# Nanobody design against gliding motility protein GldC from Saprospiraceae

Target sequence: MSTSSEIIVRISLDENKVPNHIEWQASEGGQKHPAESKSVFLSLLDKDTLDTSTLFLWTKECQVAEMDRNVFYALGSMADGYYKATQNTELANEMRRFVQYFGEKTGIIKPEAKI

Starting nanobody, with residues numbered sequentially: QVQLQESGGGLVQAGGSLRLSCAASGTTFIFGRMGWYRQAPGKQREWVAGISYDGAASYADFVKGRFTISRDNAKNTVFLQMNSLKPEDTAVYYCNRVKILDYDGGDPWGKGTQVTVSS

Here is the predicted structure of the unmutated complex.
Amino acid sequence: MSTSSEIIVRISLDENKVPNHIEWQASEGGQKHPAESKSVFLSLLDKDTLDTSTLFLWTKECQVAEMDRNVFYALGSMADGYYKATQNTELANEMRRFVQYFGEKTGIIKPEAKI
Amino acid sequence: QVQLQESGGGLVQAGGSLRLSCAASGTTFIFGRMGWYRQAPGKQREWVAGISYDGAASYADFVKGRFTISRDNAKNTVFLQMNSLKPEDTAVYYCNRVKILDYDGGDPWGKGTQVTVSS
Repeated sequence: MSTSSEIIVRISLDENKVPNHIEWQASEGGQKHPAESKSVFLSLLDKDTLDTSTLFLWTKECQVAEMDRNVFYALGSMADGYYKATQNTELANEMRRFVQYFGEKTGIIKPEAKI
Repeated sequence: QVQLQESGGGLVQAGGSLRLSCAASGTTFIFGRMGWYRQAPGKQREWVAGISYDGAASYADFVKGRFTISRDNAKNTVFLQMNSLKPEDTAVYYCNRVKILDYDGGDPWGKGTQVTVSS
């Protein structure tokens, strides 16, 4: 017997077609109610054409510092996922170096106290 | 090789305390949200607590203020302080990256650490 899981993302737009509300719910994980988010990124690789479709949205309330935080964690997840999928240690380490750099430049990570 | 290793479980009387540890080895990628889960025999694994890289914590309703999650990012270590333990807390406890779906995402579960609370 096969099983399936769902993630439903609902995006509401204002009168100017700008996102003003994003909510999501997964079929697993014990959510009783939809969770509200300020941003969503989706990347879909078509299995036949190998084209990649992307969606990157954020609500008007999303602040620059919040986007910095969002992108920092997304980049870290992509570096890790790339390594798990490809075993390409060299490139994954270069991606992790950039994640470290990004975190330091945005203030999410404190630099090593060395000087 | 095990990338995440749980420890700190044991046998304790009801009302007692335990502190669990989760150490990551050979990696620096736990920038993401980390969590503790538990599984009693014959039951599904359930989320207990989660903590973001900057220390923001959240808890399952059944915790009711009895547990505290923390992390030491310099040591890639996550902790769960469990106080006021009850027999129904008896389970194998696991740590992992917090997951949206029941899919390991290339993050296999470890052996866990057994917590047994006797009356």

All structures and binding effects here were predicted by computation, and none was measured.

Variant 1. Mutating G to M at position 32 and D to R at position 102 made the nanobody less likely to bind, by the model. G32 in CDR1 had made no lasting contact, while D102 in CDR3 had formed a backbone hydrogen bond with target E28. The variant could not be placed reliably, so its contacts offered no explanation. The starting design remained the template, the best design so far.

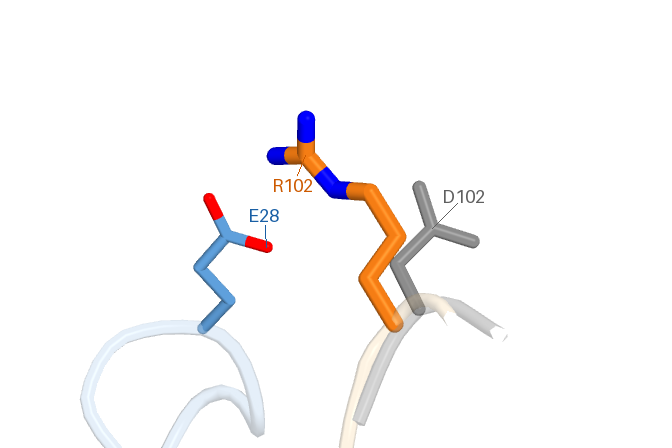
D to R at position 102 near target E28, with the old side chain gray, the new one orange and target residues blue. Throughout, dashed lines are the polar contacts of just the one model drawn; a bond that most other predictions lack is treated as absent in the text.

Variant 2. With S to Q at position 52 and L to F at position 101, the model judged binding more likely. In CDR2, S52 had hydrogen-bonded to target R69, whereas Q52 rested against target Y73. In CDR3, L101 had touched target S5 and I7, and F101 spanned S5, A26 and E28. The broader ring may have covered this patch better, although binder D102 lost its backbone hydrogen bond. Both mutations entered the template.

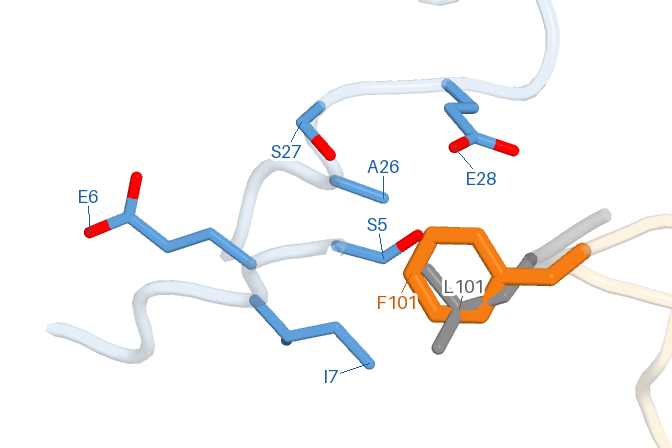
L to F at position 101, with target S5, I7, A26 and E28.

Variant 3. Two CDR3 mutations, Y to N at position 103 and D to E at position 107, left the design less likely to bind, by the model. Y103 had lain against target S5 and hydrogen-bonded to it, but the shorter N103 held no contact. D107 had formed a salt bridge with target K84, which E107 only grazed. Binder D102 and D104 paired with K84 instead, apparently without making up the losses. The template was unchanged.

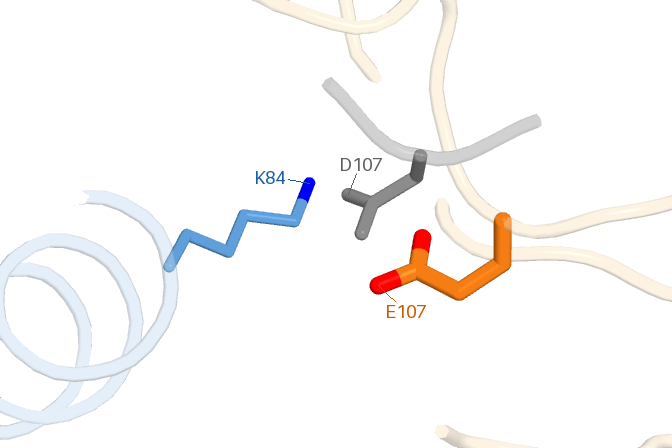
D to E at position 107, with target K84.

Variant 4. The combination of G to K at position 32, R to K at position 33 and A to L at position 56 was more likely to bind, by the model. Unlike glycine, K32 reached target D80 and formed a salt bridge, a plausible gain despite the like charge of target K84 nearby. Position 33 stayed out of contact, and position 56 in CDR2 still only brushed target R69. Binder F31 also gained contact with target Q100, and binder Y53 a backbone hydrogen bond to target Y73. All three mutations were carried forward.

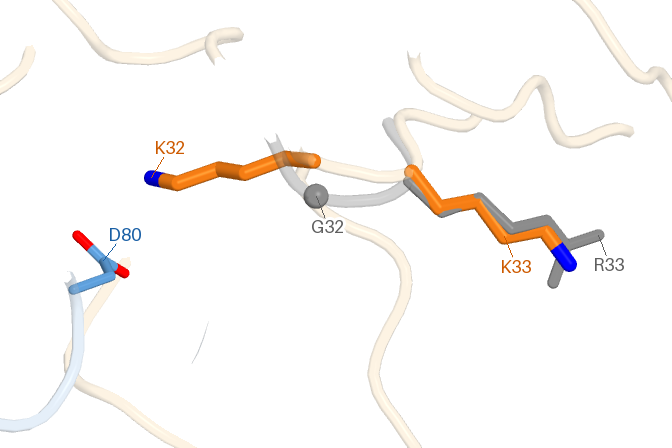
G to K at position 32 and R to K at position 33, with target D80.

Variant 5. Predicted binding became far less likely after F to T at position 31 and Y to D at position 103. The CDR1 ring of F31 had sat among target helix residues F72, G76, R96, V99 and Q100, and touched I109. The small, polar T31 reached only F72 and G76, probably leaving this partly hydrophobic site underfilled. D103 lost the tyrosine's hold on target S5, and binder D54 lost its hydrogen bonds to target Y73. Neither mutation was kept.

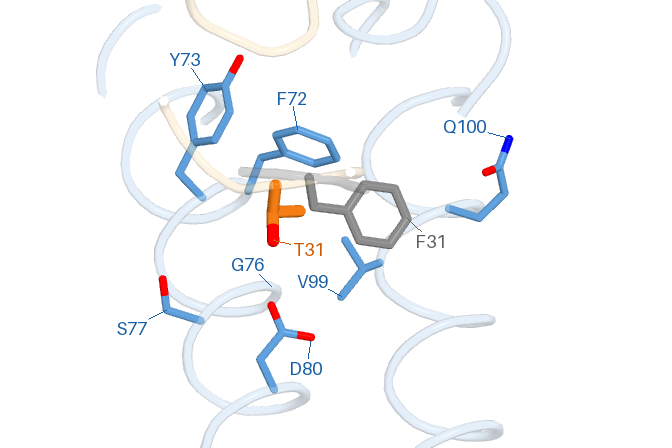
F to T at position 31, with target F72, G76, V99 and Q100.

Variant 6. A variant with F to L at position 31, Y to R at position 53 and Y to W at position 103 was much less likely to bind, by the model. L31 merely skimmed target F72 and Y73, suggesting that hydrophobicity alone could not replace the ring. R53 in CDR2 preserved the contacts with target Y73 and I109, and W103 kept target S5 while adding a hydrogen bond to E28. Binder D54 again lost its hydrogen bonds to Y73. The template stayed.

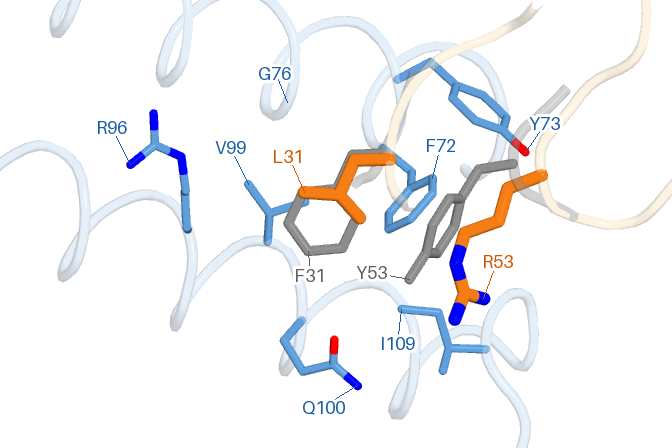
F to L at position 31 and Y to R at position 53, with target F72, Y73, V99 and I109.

Variant 7. The model rated the design more likely to bind with I to R at position 30 and D to E at position 102. I30 in CDR1 had made no persistent contact, but the long, polar R30 hydrogen-bonded to target Q100, which may have secured the edge of the F31 site. E102 lightly touched target E28, where D102 had been out of contact. Binder K32 lost its close packing with target D80 but kept the salt bridge. This variant became the template.

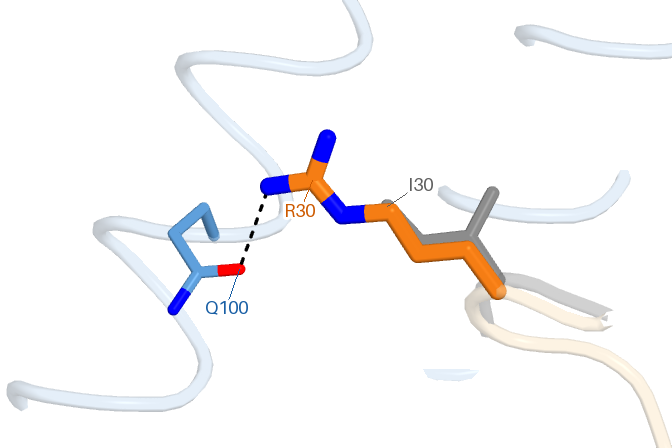
I to R at position 30, with target Q100.

Variant 8. Changing Y to V at position 53 and D to V at position 54 made binding far less likely, by the model. Y53 had leaned on target Y73. D54 had formed a salt bridge with target R69, hydrogen-bonded to Y73 and touched I108. No dependable placement emerged for the variant, but a valine side chain offers neither charge nor hydrogen bonds, so it presumably could not stand in for D54. Both mutations were dropped.

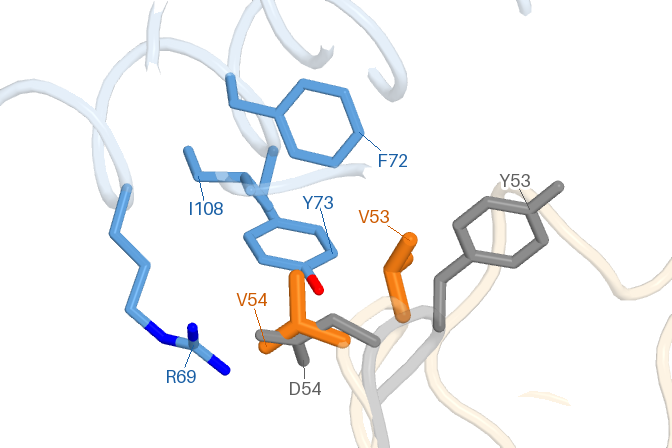
D to V at position 54 and Y to V at position 53, laid onto the template's pose, with target R69, Y73 and I108.

Variant 9. With D to Y at position 54 and F to Y at position 101, the design was far less likely to bind, by the model. Its position on the target was too uncertain to assign contacts. Y54 removed the charge that had paired with target R69, and Y101 added a hydroxyl to a ring that had lain across target S5, I7, A26 and E28. Either could have been responsible, and the template was retained.

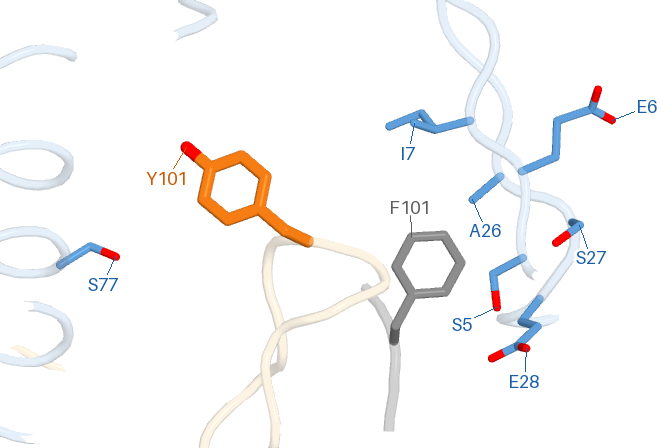
F to Y at position 101, laid onto the template's pose, with target S5, I7, A26 and E28.

Variant 10. The pairing of Y to F at position 53 with G to S at position 105 was much less likely to bind, by the model. F53 kept target Y73 and added F72 and I109. In CDR3, S105 made a backbone hydrogen bond to target K84, which glycine had only brushed. Binder D54 lost target I108, and binder D107 came near the like charge of target D80, but these small shifts did not explain so large a drop. The variant was set aside.

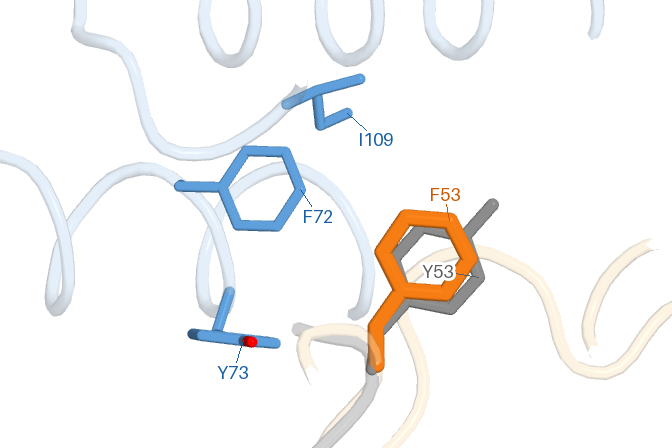
Y to F at position 53, with target F72, Y73 and I109.

Variant 11. The model found binding far less likely for F to W at position 31 together with I to V at position 100. W31 retained most of the phenylalanine's neighbors but exchanged target G76 for I109, and binder R30 lost its hydrogen bond to target Q100. In CDR3, V100 still touched target W24, as I100 had. The larger ring may have fitted poorly, or the smaller valine may have covered W24 less well. The template stood.

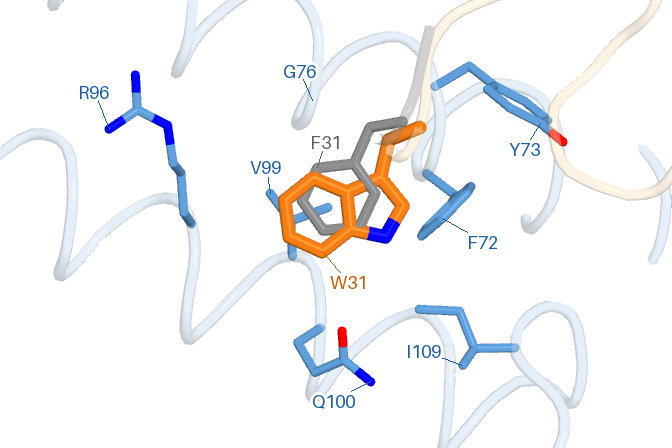
F to W at position 31, with target F72, G76, V99, Q100 and I109.

Variant 12. After F to V at position 101 and E to K at position 102, the nanobody was far less likely to bind, by the model. V101 touched only target I7, giving up S5, A26 and E28, and binder Y103 lost its hydrogen bond to S5. K102 lay against the oppositely charged target E28, but this apparently did not offset the missing ring. Neither mutation was adopted.

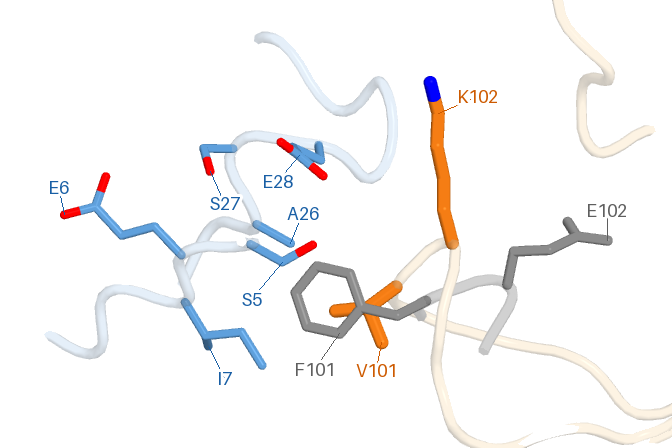
F to V at position 101 and E to K at position 102, with target S5, I7, A26 and E28.

Variant 13. Introducing Y to R at position 53 and D to P at position 107 made binding much less likely, by the model. R53 replaced the tyrosine's packing against target Y73 with a backbone hydrogen bond and touched target I109. The uncharged P107 lost the salt bridge to target K84, which probably loosened CDR3, and binder F31 lost target Q100. The template did not change.

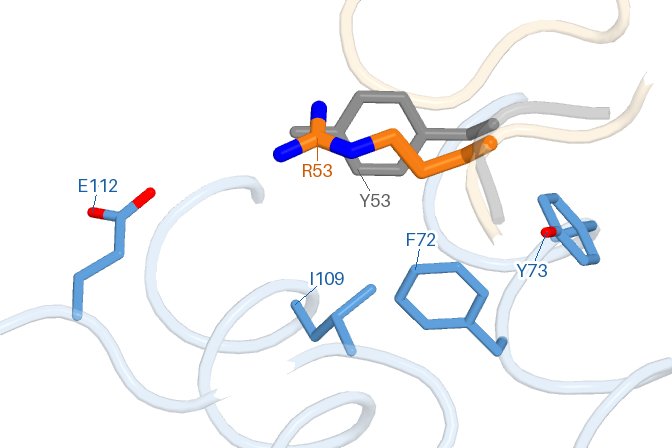
Y to R at position 53, with target Y73 and I109.

Variant 14. By the model, Y to A at position 53 with I to V at position 100 was far less likely to bind. Both mutations shrank side chains that had rested on target aromatics, Y73 and W24 respectively. Lost surface contact was a plausible cause, though the model settled on no clear binding arrangement. The variant was discarded.

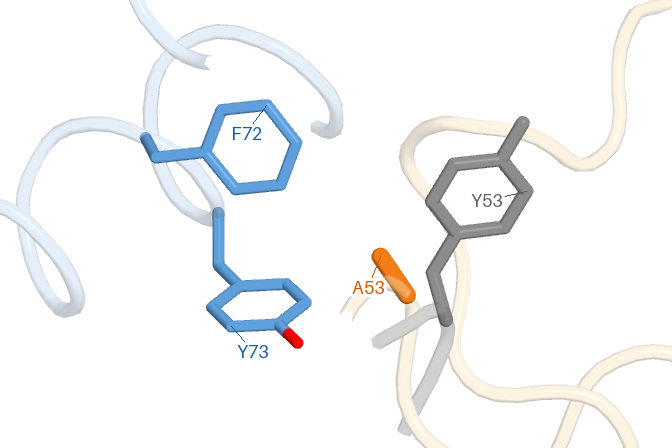
Y to A at position 53, with target F72 and Y73.

Variant 15. The design carrying D to Y at position 54 and R to Q at position 97 was much less likely to bind, by the model. Q97 removed a CDR3 positive charge that had sat near target K84, which in principle should ease repulsion. However, as in the other variants lacking D54 and its salt bridge to target R69, no reliable complex was predicted. The template was kept.

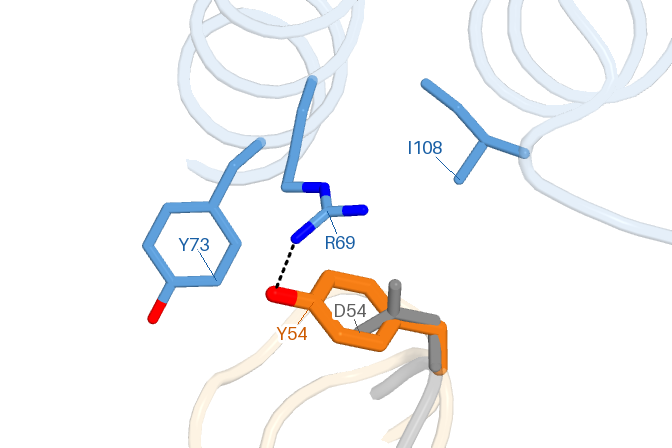
D to Y at position 54, with target R69, Y73 and I108.

Variant 16. Binding was far less likely, by the model, with F to H at position 31 and I to T at position 100. H31 hydrogen-bonded to target Q100 but lost G76 and R96. T100 kept target W24 and added a hydrogen bond between its backbone and that of target G30. Meanwhile, binder F101 lost target S5 and E28, and binder Y103 its hydrogen bond to S5. The new polar contacts seemed a poor trade for this packing, and neither mutation was retained.

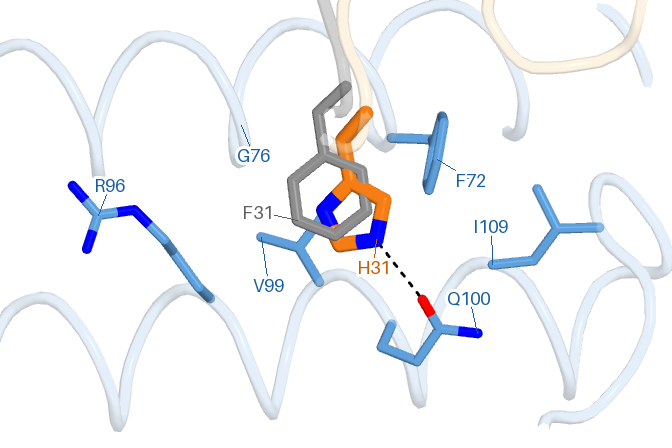
F to H at position 31, with target F72, G76, R96, V99 and Q100.

Variant 17. Mutating F to Y at position 31 and F to L at position 101 left the design far less likely to bind, by the model. Y31 gained a hydrogen bond to target Q100 but lost R96, and binder R30 no longer bonded to Q100. L101 lost target A26, while binder Y103 came away from target S5. Losses in both CDR1 and CDR3 may have outweighed the gains. The template remained.

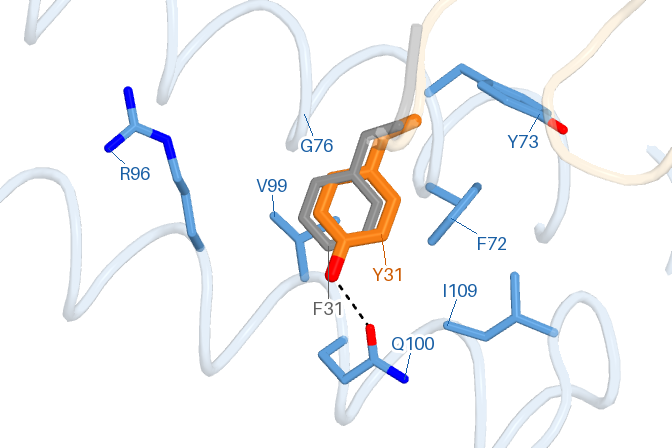
F to Y at position 31, with target F72, G76, R96, V99 and Q100.

The best design overall was variant 7, which combined the mutations of variants 2, 4 and 7. By the model it was far more likely to bind than the starting nanobody, and its interface was predicted with moderate confidence.

Final sequence: QVQLQESGGGLVQAGGSLRLSCAASGTTFRFKKMGWYRQAPGKQREWVAGIQYDGLASYADFVKGRFTISRDNAKNTVFLQMNSLKPEDTAVYYCNRVKIFEYDGGDPWGKGTQVTVSS

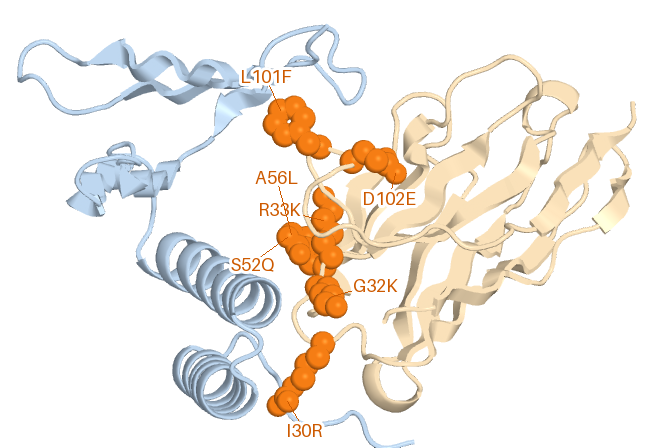
The final complex, with the target pale blue, the nanobody pale orange and side chains that differ from the start as orange spheres.

Because mutations always came in groups, the preferences at single positions were inferred. In CDR1, the predictions favored phenylalanine at 31, seated among target F72, G76, R96, V99 and Q100. Beside it they favored long, basic side chains, with R30 reaching target Q100 and K32 pairing with target D80. In CDR2, they favored Q52 and Y53 against target Y73, and an aspartate at 54 to pair with target R69 and hydrogen-bond to Y73. In CDR3, they favored hydrophobic I100 on target W24, an F101 ring across target S5, I7, A26 and E28, Y103 at S5, and an acidic D107 facing target K84.

The predictions argued against removing the charge at 54, shrinking the side chains at 100 or 101, and replacing F31, Y53 or D107, even with close relatives. Added hydrogen bonds did not rescue variants that gave up established packing. The favored designs kept these anchors and added contacts around them.